Nanobody substitutions against a DUF3168 domain-containing protein

The binder, a 115-residue nanobody, covers a patch of strands and neighbouring loops on a DUF3168 domain-containing protein from Actinomycetes. The patch mixes charged side chains with nonpolar ones. All structures and binding changes here are computed by a predictive model, not measured.

Target sequence (possibly one domain of the protein): MSTAAVPLLTAIFARLSGSAALQARGVRVYDEVPETAVTPYVTLGDPSELPSDQHDAQGLDVDLDLHVWSRYRGYKEAAEIVALLHAELDRKPLPVDGFTNVSIAAGGARYMRDPDPELRHGVAPFRVWLTVDSTP

Starting nanobody: QVQLVESGGGLVQAGGSLRLSCAASGFTVSRRNMAWYRQAPGKEREWVAAIKKGGGSTKYADSVKGRFTISRDNAKNTVYLQMNSLKPEDTAVYYCYVVHRNEYWGQGTQVTVSA

The two are predicted to dock like this:
């Protein structure tokens, strides 16, 4: 089974890192968060891949959470950033190396306090469907 | 699957001590911020203490500062709450808490401090 994790995360990282809307808010996107990271920031969660039910092509059904971290008291900042993540990704074209028929959709939002009581956490789940590109 | 299991609660006289344990599975305790919360009957759940991922710096609620110590043992994948100089006001169910993709709470362990 082909895996999409690396090329998918690469594509999402590039899309979000190039976002003018996120840059205007000073939002950084991290794969690995440095100890000195300044909120607000976004991290990429671990993708979960399953084979898609297709008889004539290898497809993948991927669940991926994006994480928003904020020290604003309340959830306003986290929710506004989740809305920007939705705007950048939900039902937008997303080229992914080695795959075709890429479709990505937002799955809502969840908000919670972190065990650090000053830290607020937003979760933006996404579902991604991809077909393995068999073109030589 | 993430699971948190608290233990070490019980009945203790005021001024006494207890040590709570939170055994974790499904993630590595040093890689996530972790906290203890408590809930007295009829009250909202309140944050008690936290230990940060990595270097393990700690934070405490003002009501427990100087009396409670949060720590962890990475080899046992366990977080502790050492509670000293207990007061009747500390009576509550104590919960371990982590966020690992979702919120996870343990089942809770009862601490009762008699006057």
């Amino acid at each position: 089974m082909s895996t999409a994790a690396v090329p998918l995360l690469t594509a999402i990282f590039a899309r979000l890192s190039g976002s003018a809307a996120l840059q205007a808010r000073g939002v950084r996107v991290y794969d690995e968060v440095p100890e000195t990271a300044v909120t607000p920031y976004v991290t990429l969660g671990d993708p979960s891949e399953l084979p898609s039910d297709q008889h004539d092509a290898q497809g993948l059904d991927v669940d991926l959470d994006l994480h928003v971290w904020s020290r604003y008291r309340g959830y306003k900042e986290a929710a506004e950033i989740v809305a920007l993540l939705h705007a950048e990704l939900d039902r937008k074209p997303l080229p992914v190396d080695g795959f075709t028929n890429v479709s990505i959709a937002a799955g809502g939002a969840r908000y919670m306090r972190d065990p650090d009581p000053e830290l607020r956490h937003g979760v933006a789940p996404f579902r991604v469907w991809l077909t393995v590109d068999s073109t030589p | 699957q993430v699971q948190l299991v608290e233990s070490g609660g019980g009945l203790v006289q005021a001024g006494g001590s207890l040590r709570l344990s939170c055994a974790a599975s499904g993630f590595t305790v040093s890689r996530r911020n972790m906290a203890w919360y408590r809930q007295a009957p009829g009250k909202e759940r309140e944050w008690v203490a936290a230990i940060k991922k990595g270097g393990g710096s700690t934070k405490y609620a003002d009501s427990v500062k100087g009396r409670f110590t949060i720590s962890r043992d990475n080899a046992k994948n366990t977080v502790y709450l050492q509670m000293n100089s207990l007061k009747p006001e500390d009576t509550a169910v104590y919960y371990c808490y982590v966020v690992h993709r979702n919120e996870y709470w343990g089942q809770g362990t009862q601490v009762t401090v008699s006057a």

Numbering runs sequentially along each chain and follows no antibody scheme. At the start, the binder's CDR1, CDR2 and framework W47 gather around the target loop at D114 to E118, while CDR3 reaches the target's strand residues D65, R110 and M112. Each mutant is made from the current lead, the best design so far, and compared with it.

Mutant 1. K53R/R101S/N102Y changes CDR2 and CDR3. Binder K53 has no stable contact, R101 forms a salt bridge with target D65, and N102 hydrogen-bonds to target R110. Due to these substitutions, the predicted interaction is reinforced, and the mutant becomes the current lead. R53 lies against target V33, S101 keeps a backbone hydrogen bond to R110 but gives up the salt bridge, and Y102 rests on R110. The added packing may outweigh the lost ion pair, though no substitution is tested alone.

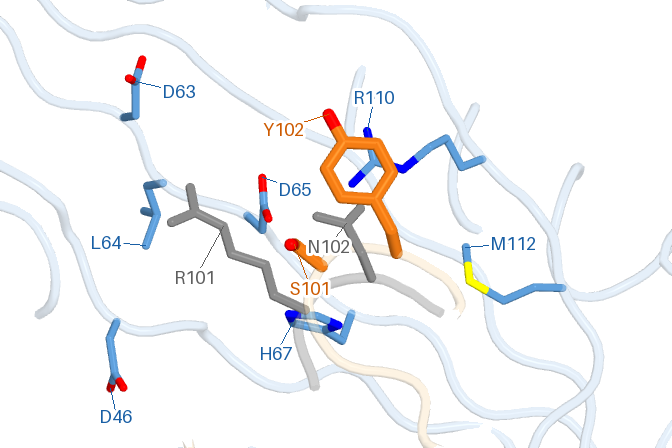
R101S/N102Y near target D65, H67, R110 and M112, with old side chains gray, new ones orange and target residues blue. Throughout, dashed lines are the polar contacts of just the one model drawn; the discussion ignores those that don't recur across predictions.

Mutant 2. R53S/S101G shortens two side chains. Binder R53 touches target V33, and the backbone of S101 bonds to target R110. The pair likely makes the nanobody a looser binder than the current lead. S53 has no lasting contact, G101 keeps the backbone bond, and binder V99 leaves target H121. Serine is probably too short to reach V33, and glycine may make CDR3 more flexible.

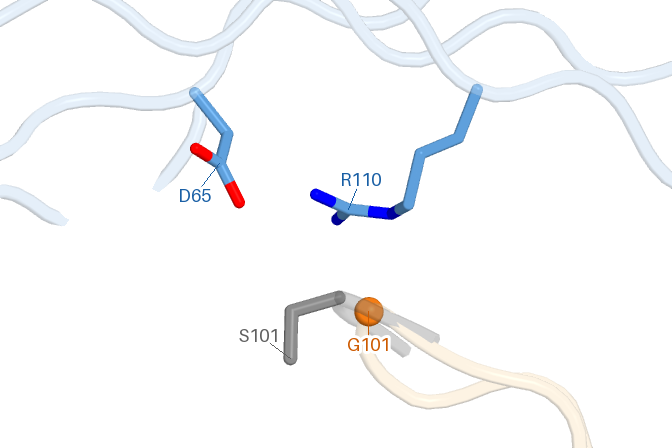
S101G beside target D65 and R110.

Mutant 3. A50R/V99A alters CDR2 A50, which grazes target P115, and CDR3 V99, which sits against target M112, P115 and H121. The combination is a predicted gain for binding and is carried forward. R50 lies along P115 and D116 and forms a salt bridge with D116. A99 retains M112 and H121, and binder R32 picks up target W69. Either the new ion pair or reduced crowding at position 99 could be responsible.

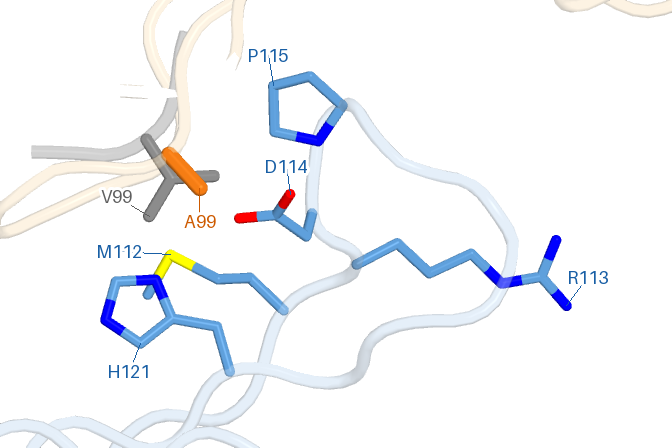
V99A among target M112, R113, D114, P115 and H121.

Mutant 4. R32F/R50D replaces two binder arginines: R32 in CDR1, which leans on target W69, and R50, which pairs with target D116. Due to this pair, the modelled interaction is severely undermined. F32 contacts target H67 and W69, but D50 keeps only P115. Binder W47 loses its hold on P115 and P117, and new CDR1 contacts suggest a shifted pose. A carboxylate near D116 is plausibly repelled by the acidic loop.

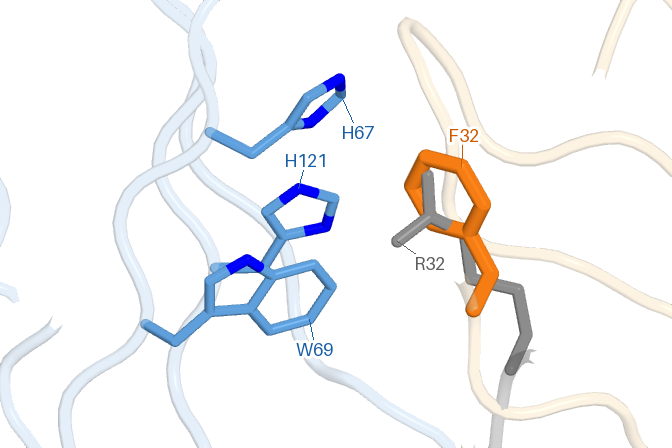
R32F with target H67, W69 and H121.

Mutant 5. N33S/R53V/Y102N touches all three CDRs. Binder N33 hydrogen-bonds to target D114, R53 contacts V33 and bonds to the P34 backbone, and Y102 rests on R110. These substitutions likely make the nanobody a much looser binder. S33 touches P115 without bonding to D114, while V53 and N102 only brush the target. Weakening three separate attachments at once probably accounts for the size of the drop.

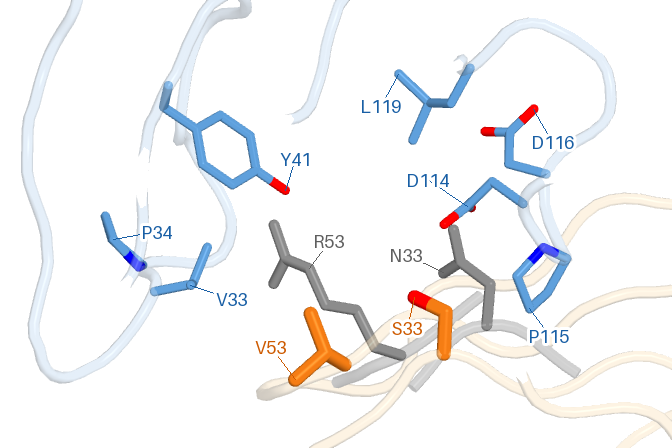
N33S/R53V near target V33, P34, D114 and P115.

Mutant 6. R50A/H100I returns position 50 to alanine and changes CDR3 H100. Binder R50 forms the salt bridge with target D116, while H100 only skims target H67, M112, H121 and V123. The pair is a predicted gain for binding and becomes the current lead. A50 and I100 make only faint contact, but binder K59 now lies against D116 and S101 hydrogen-bonds to target D65. The benefit may be indirect, through how the loops settle. The R50 salt bridge appears dispensable.

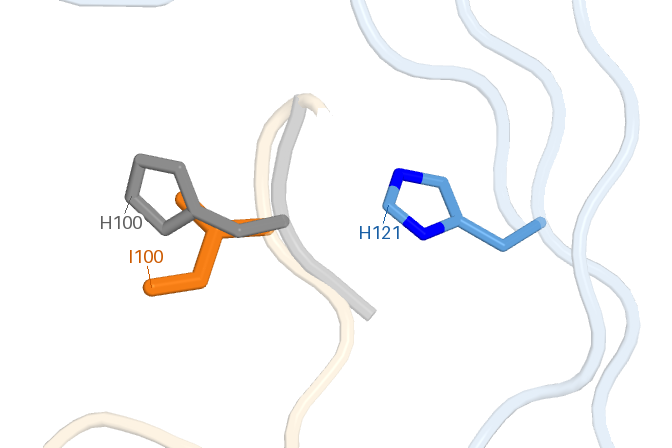
H100I beside target H121.

Mutant 7. M34L/A99D changes CDR1 M34, which grazes target P115, and A99, in light contact with target M112, R113, P115 and H121. Due to these substitutions, the predicted interaction is sharply undermined. L34 remains peripheral. D99 meets M112 and hydrogen-bonds to H121, but brings its negative charge close to target D114. That repulsion, with the cost of partly burying a carboxylate, is the likelier cause.

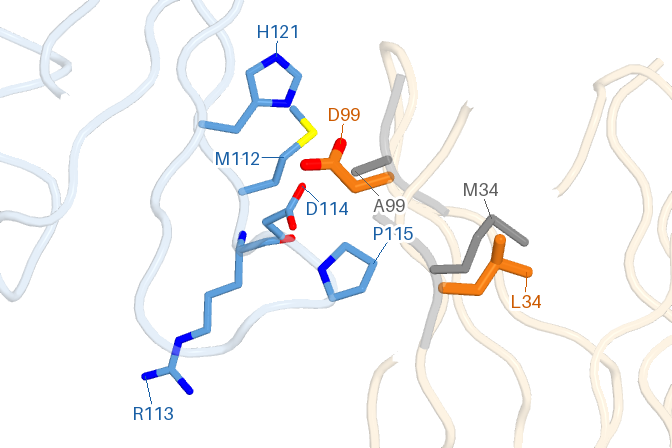
M34L/A99D near target M112, D114, P115 and H121.

Mutant 8. Y97Q/I100K/Y102W falls entirely in CDR3. Binder Y97 bonds to the target R113 backbone and stacks against R113 and P115, I100 skims the strands, and Y102 rests on R110. The set likely makes the nanobody a far looser binder. The model finds no reliable placement, so new contacts cannot be read. Losing the Y97 ring is one plausible cause, but the lysine or the larger tryptophan could also contribute.

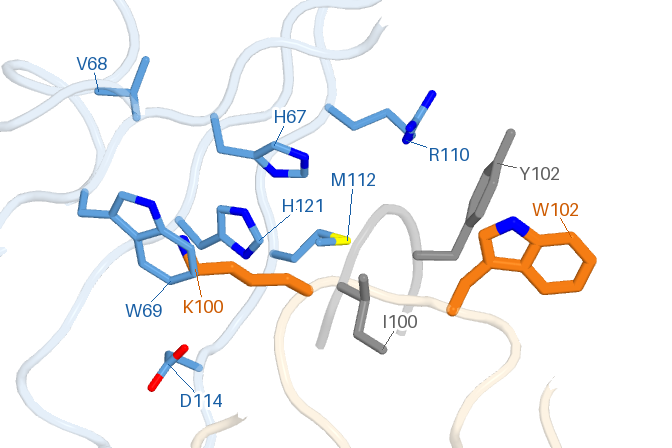
I100K/Y102W laid onto the earlier design's pose, near target H67, W69, R110 and M112.

Mutant 9. N33P/R53I replaces binder N33, bonded to target D114, and R53, which contacts V33 and the P34 backbone. The pair is a large predicted loss for binding. P33 still touches target P115, but I53 makes no consistent contact. Neither side chain can donate a hydrogen bond, which probably explains the loss, and proline may also distort CDR1.

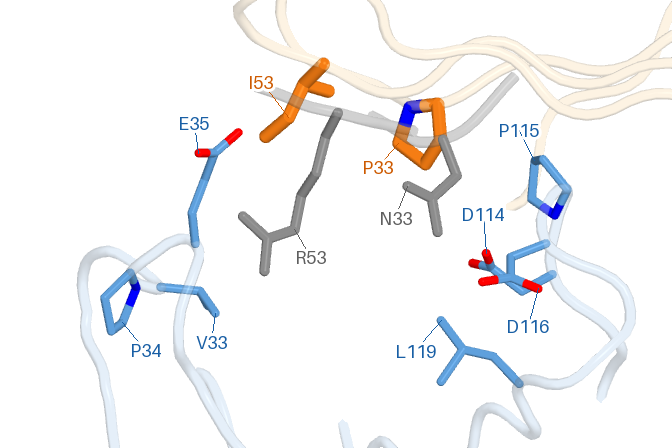
N33P/R53I with target V33, P34, D114 and P115.

Mutant 10. A35M/I100F enlarges CDR1 A35, which sits directly against target P115, and I100, at the edge of target H67, M112 and H121. Due to the pair, the modelled interaction is heavily undermined. No trustworthy bound arrangement emerges. Methionine may crowd the space that P115 occupies, although the phenylalanine could equally be at fault.

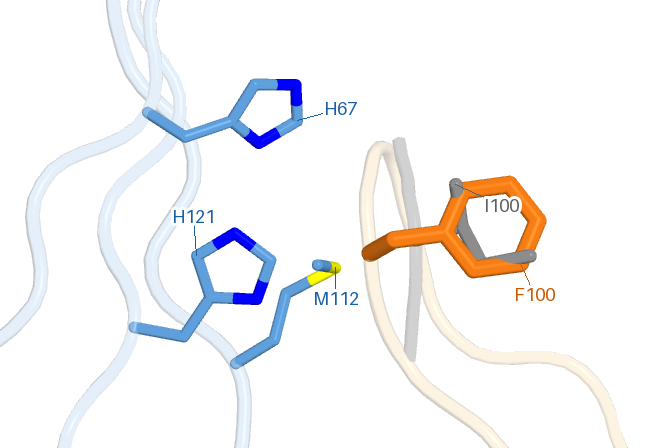
I100F laid onto the earlier design's pose, beside target H67, M112 and H121.

Mutant 11. N33H/E103D alters the binder's partner for target D114 and shortens CDR3 E103. That glutamate touches target M112 and holds R113 through a salt bridge and a bond to its backbone. The substitutions likely make the nanobody a much looser binder. H33 keeps only P115, D103 keeps only M112, and binder R53 loses its bond to P34. Aspartate retains the charge but seems too short for R113, and histidine apparently cannot reproduce the asparagine's geometry.

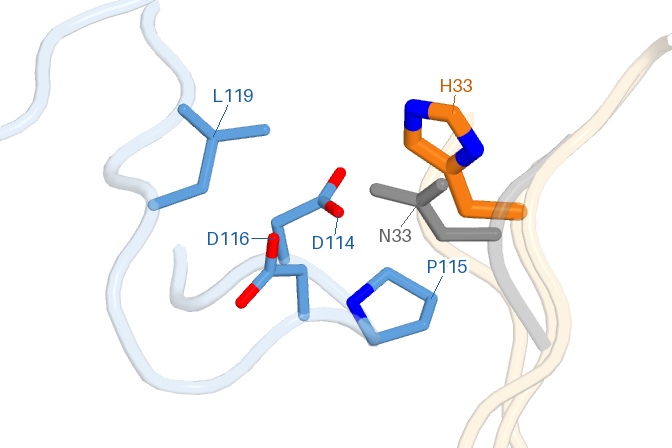
N33H near target D114, P115, D116 and L119.

Mutant 12. N33R/Y97H/I100L changes binder N33 and Y97, which both touch target P115 and bond to D114 and R113 respectively, along with the lightly engaged I100. The set is a major predicted loss for binding. The complex cannot be modelled with confidence. Arginine could in principle pair with D114, but may be too long here, and histidine lacks the reach of tyrosine's hydroxyl.

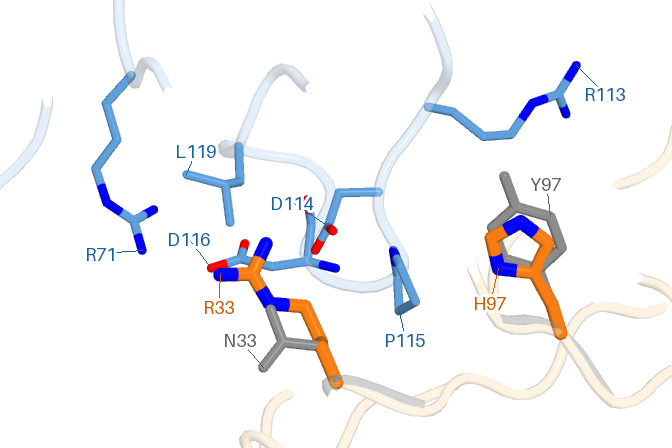
N33R/Y97H laid onto the earlier design's pose, around target R113, D114, P115 and D116.

Mutant 13. R53V/Y102N replaces the binder residues that lie on target V33 and R110. Due to these substitutions, the predicted interaction is undermined. V53 has no stable partner, and N102 trades packing on R110 for a hydrogen bond. The drop is smaller than in mutant 5, which also carries N33S. This suggests that N33 matters, though the two mutants come from different leads.

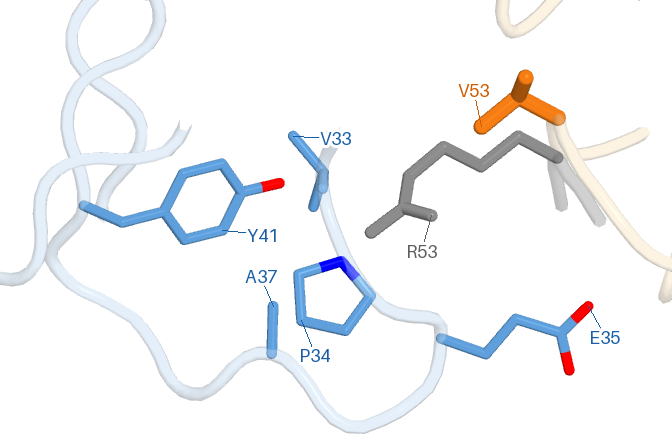
R53V beside target V33, P34 and E35.

Mutant 14. N33Y/R53W puts aromatic rings in place of binder N33, at target D114 and P115, and R53, at target V33 and P34. The pair likely makes the nanobody a far looser binder. The model gives no dependable docking. Both rings may be too bulky to preserve the original hydrogen bonds, and their effects cannot be separated.

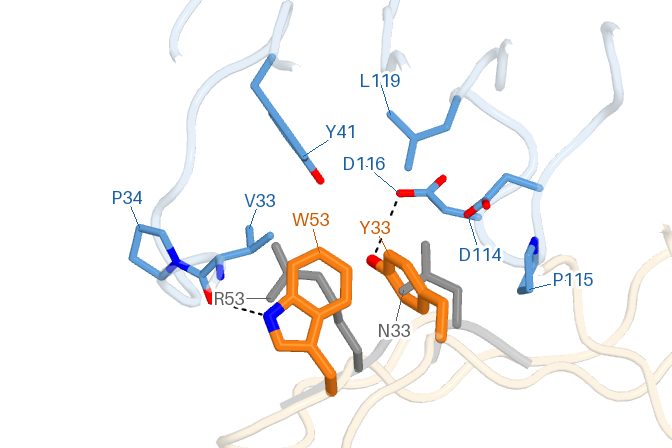
N33Y/R53W near target V33, P34, D114 and P115.

Mutant 15. Y97E/S101T/E103D changes three CDR3 residues. Binder Y97 and E103 both grip target R113, while S101 bonds to target D65 and the R110 site through its side chain and backbone respectively. The set is a large predicted loss for binding. The binder's position is left uncertain. Both partners of R113 are probably compromised, and E97 may add an unfavourable charge near the acidic loop. The effect of threonine is unresolved.

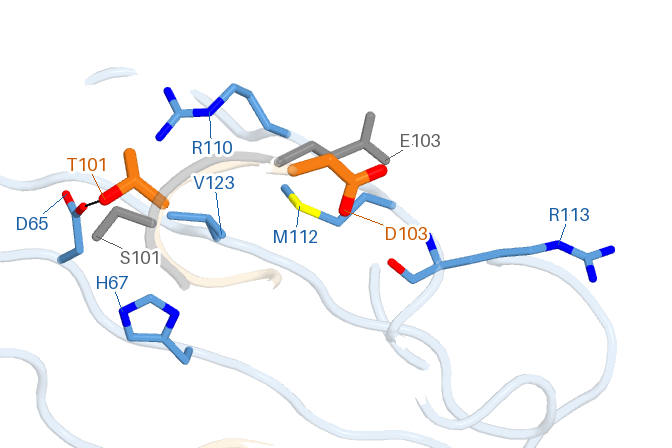
S101T/E103D near target D65, R110, M112 and R113.

Mutant 16. R53S/A99V/S101R shortens binder R53, at target V33 and P34, and restores two starting residues. A99 lightly touches the target around M112 and H121, and S101 bonds to D65 and R110. Due to these substitutions, the computed interaction is undermined. S53 loses its contacts, V99 presses on M112 and H121, and R101 regains the D65 salt bridge without the backbone bond to R110. As in mutant 2, the added or retained CDR3 contacts do not seem to offset losing R53.

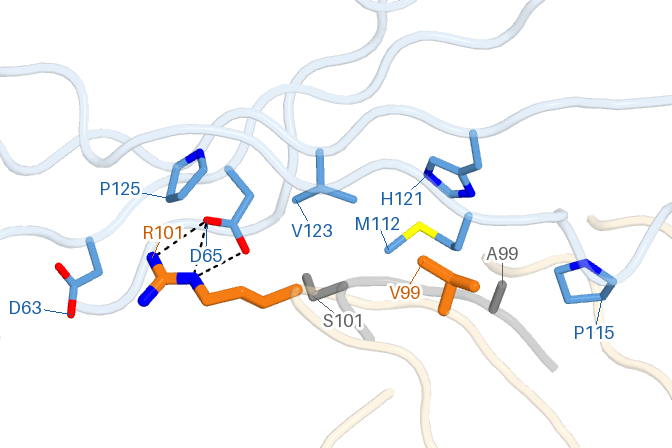
A99V/S101R with target D65, M112, P115 and H121.

The best design overall is mutant 6, which differs from the start by K53R/V99A/H100I/R101S/N102Y. It is predicted to bind far better than the starting nanobody, with a confidently modelled interface.

Final sequence: QVQLVESGGGLVQAGGSLRLSCAASGFTVSRRNMAWYRQAPGKEREWVAAIKRGGGSTKYADSVKGRFTISRDNAKNTVYLQMNSLKPEDTAVYYCYVAISYEYWGQGTQVTVSA

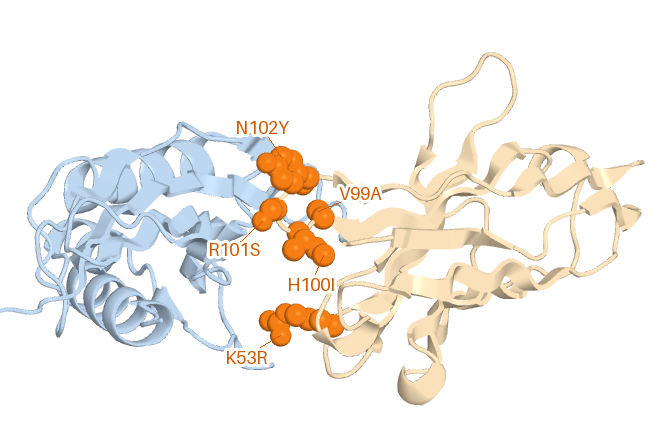
The whole final complex, with the target pale blue, the binder pale orange and side chains that differ from the start as orange spheres.

The predictions favor a binder that closely surrounds the target loop from R113 to E118. Binder N33 supplies a compact amide for D114, and Y97 a ring and hydrogen bond for R113 and P115. A small A35 and framework W47 complete the fit around P115. K59 complements the acidic D116 and E118, while E103 has the length to reach R113. Every mutant that replaces N33, Y97 or E103 is predicted to be much weaker, although each carries other substitutions too.

On either side of that loop, the predictions favor the long, hydrogen-bonding R53 against target V33 and P34, a small polar S101 at D65, and aromatic Y102 on R110. Alanine at 99 and isoleucine at 100 accompany predicted gains, but their separate roles are unproven. The models argue against acidic side chains at binder positions 50 and 99, near target D116 and D114, against extra bulk at 33 and 35, and against short or purely nonpolar residues at 53. An additional salt bridge is not enough by itself, since the best design does without those offered by R50 and R101.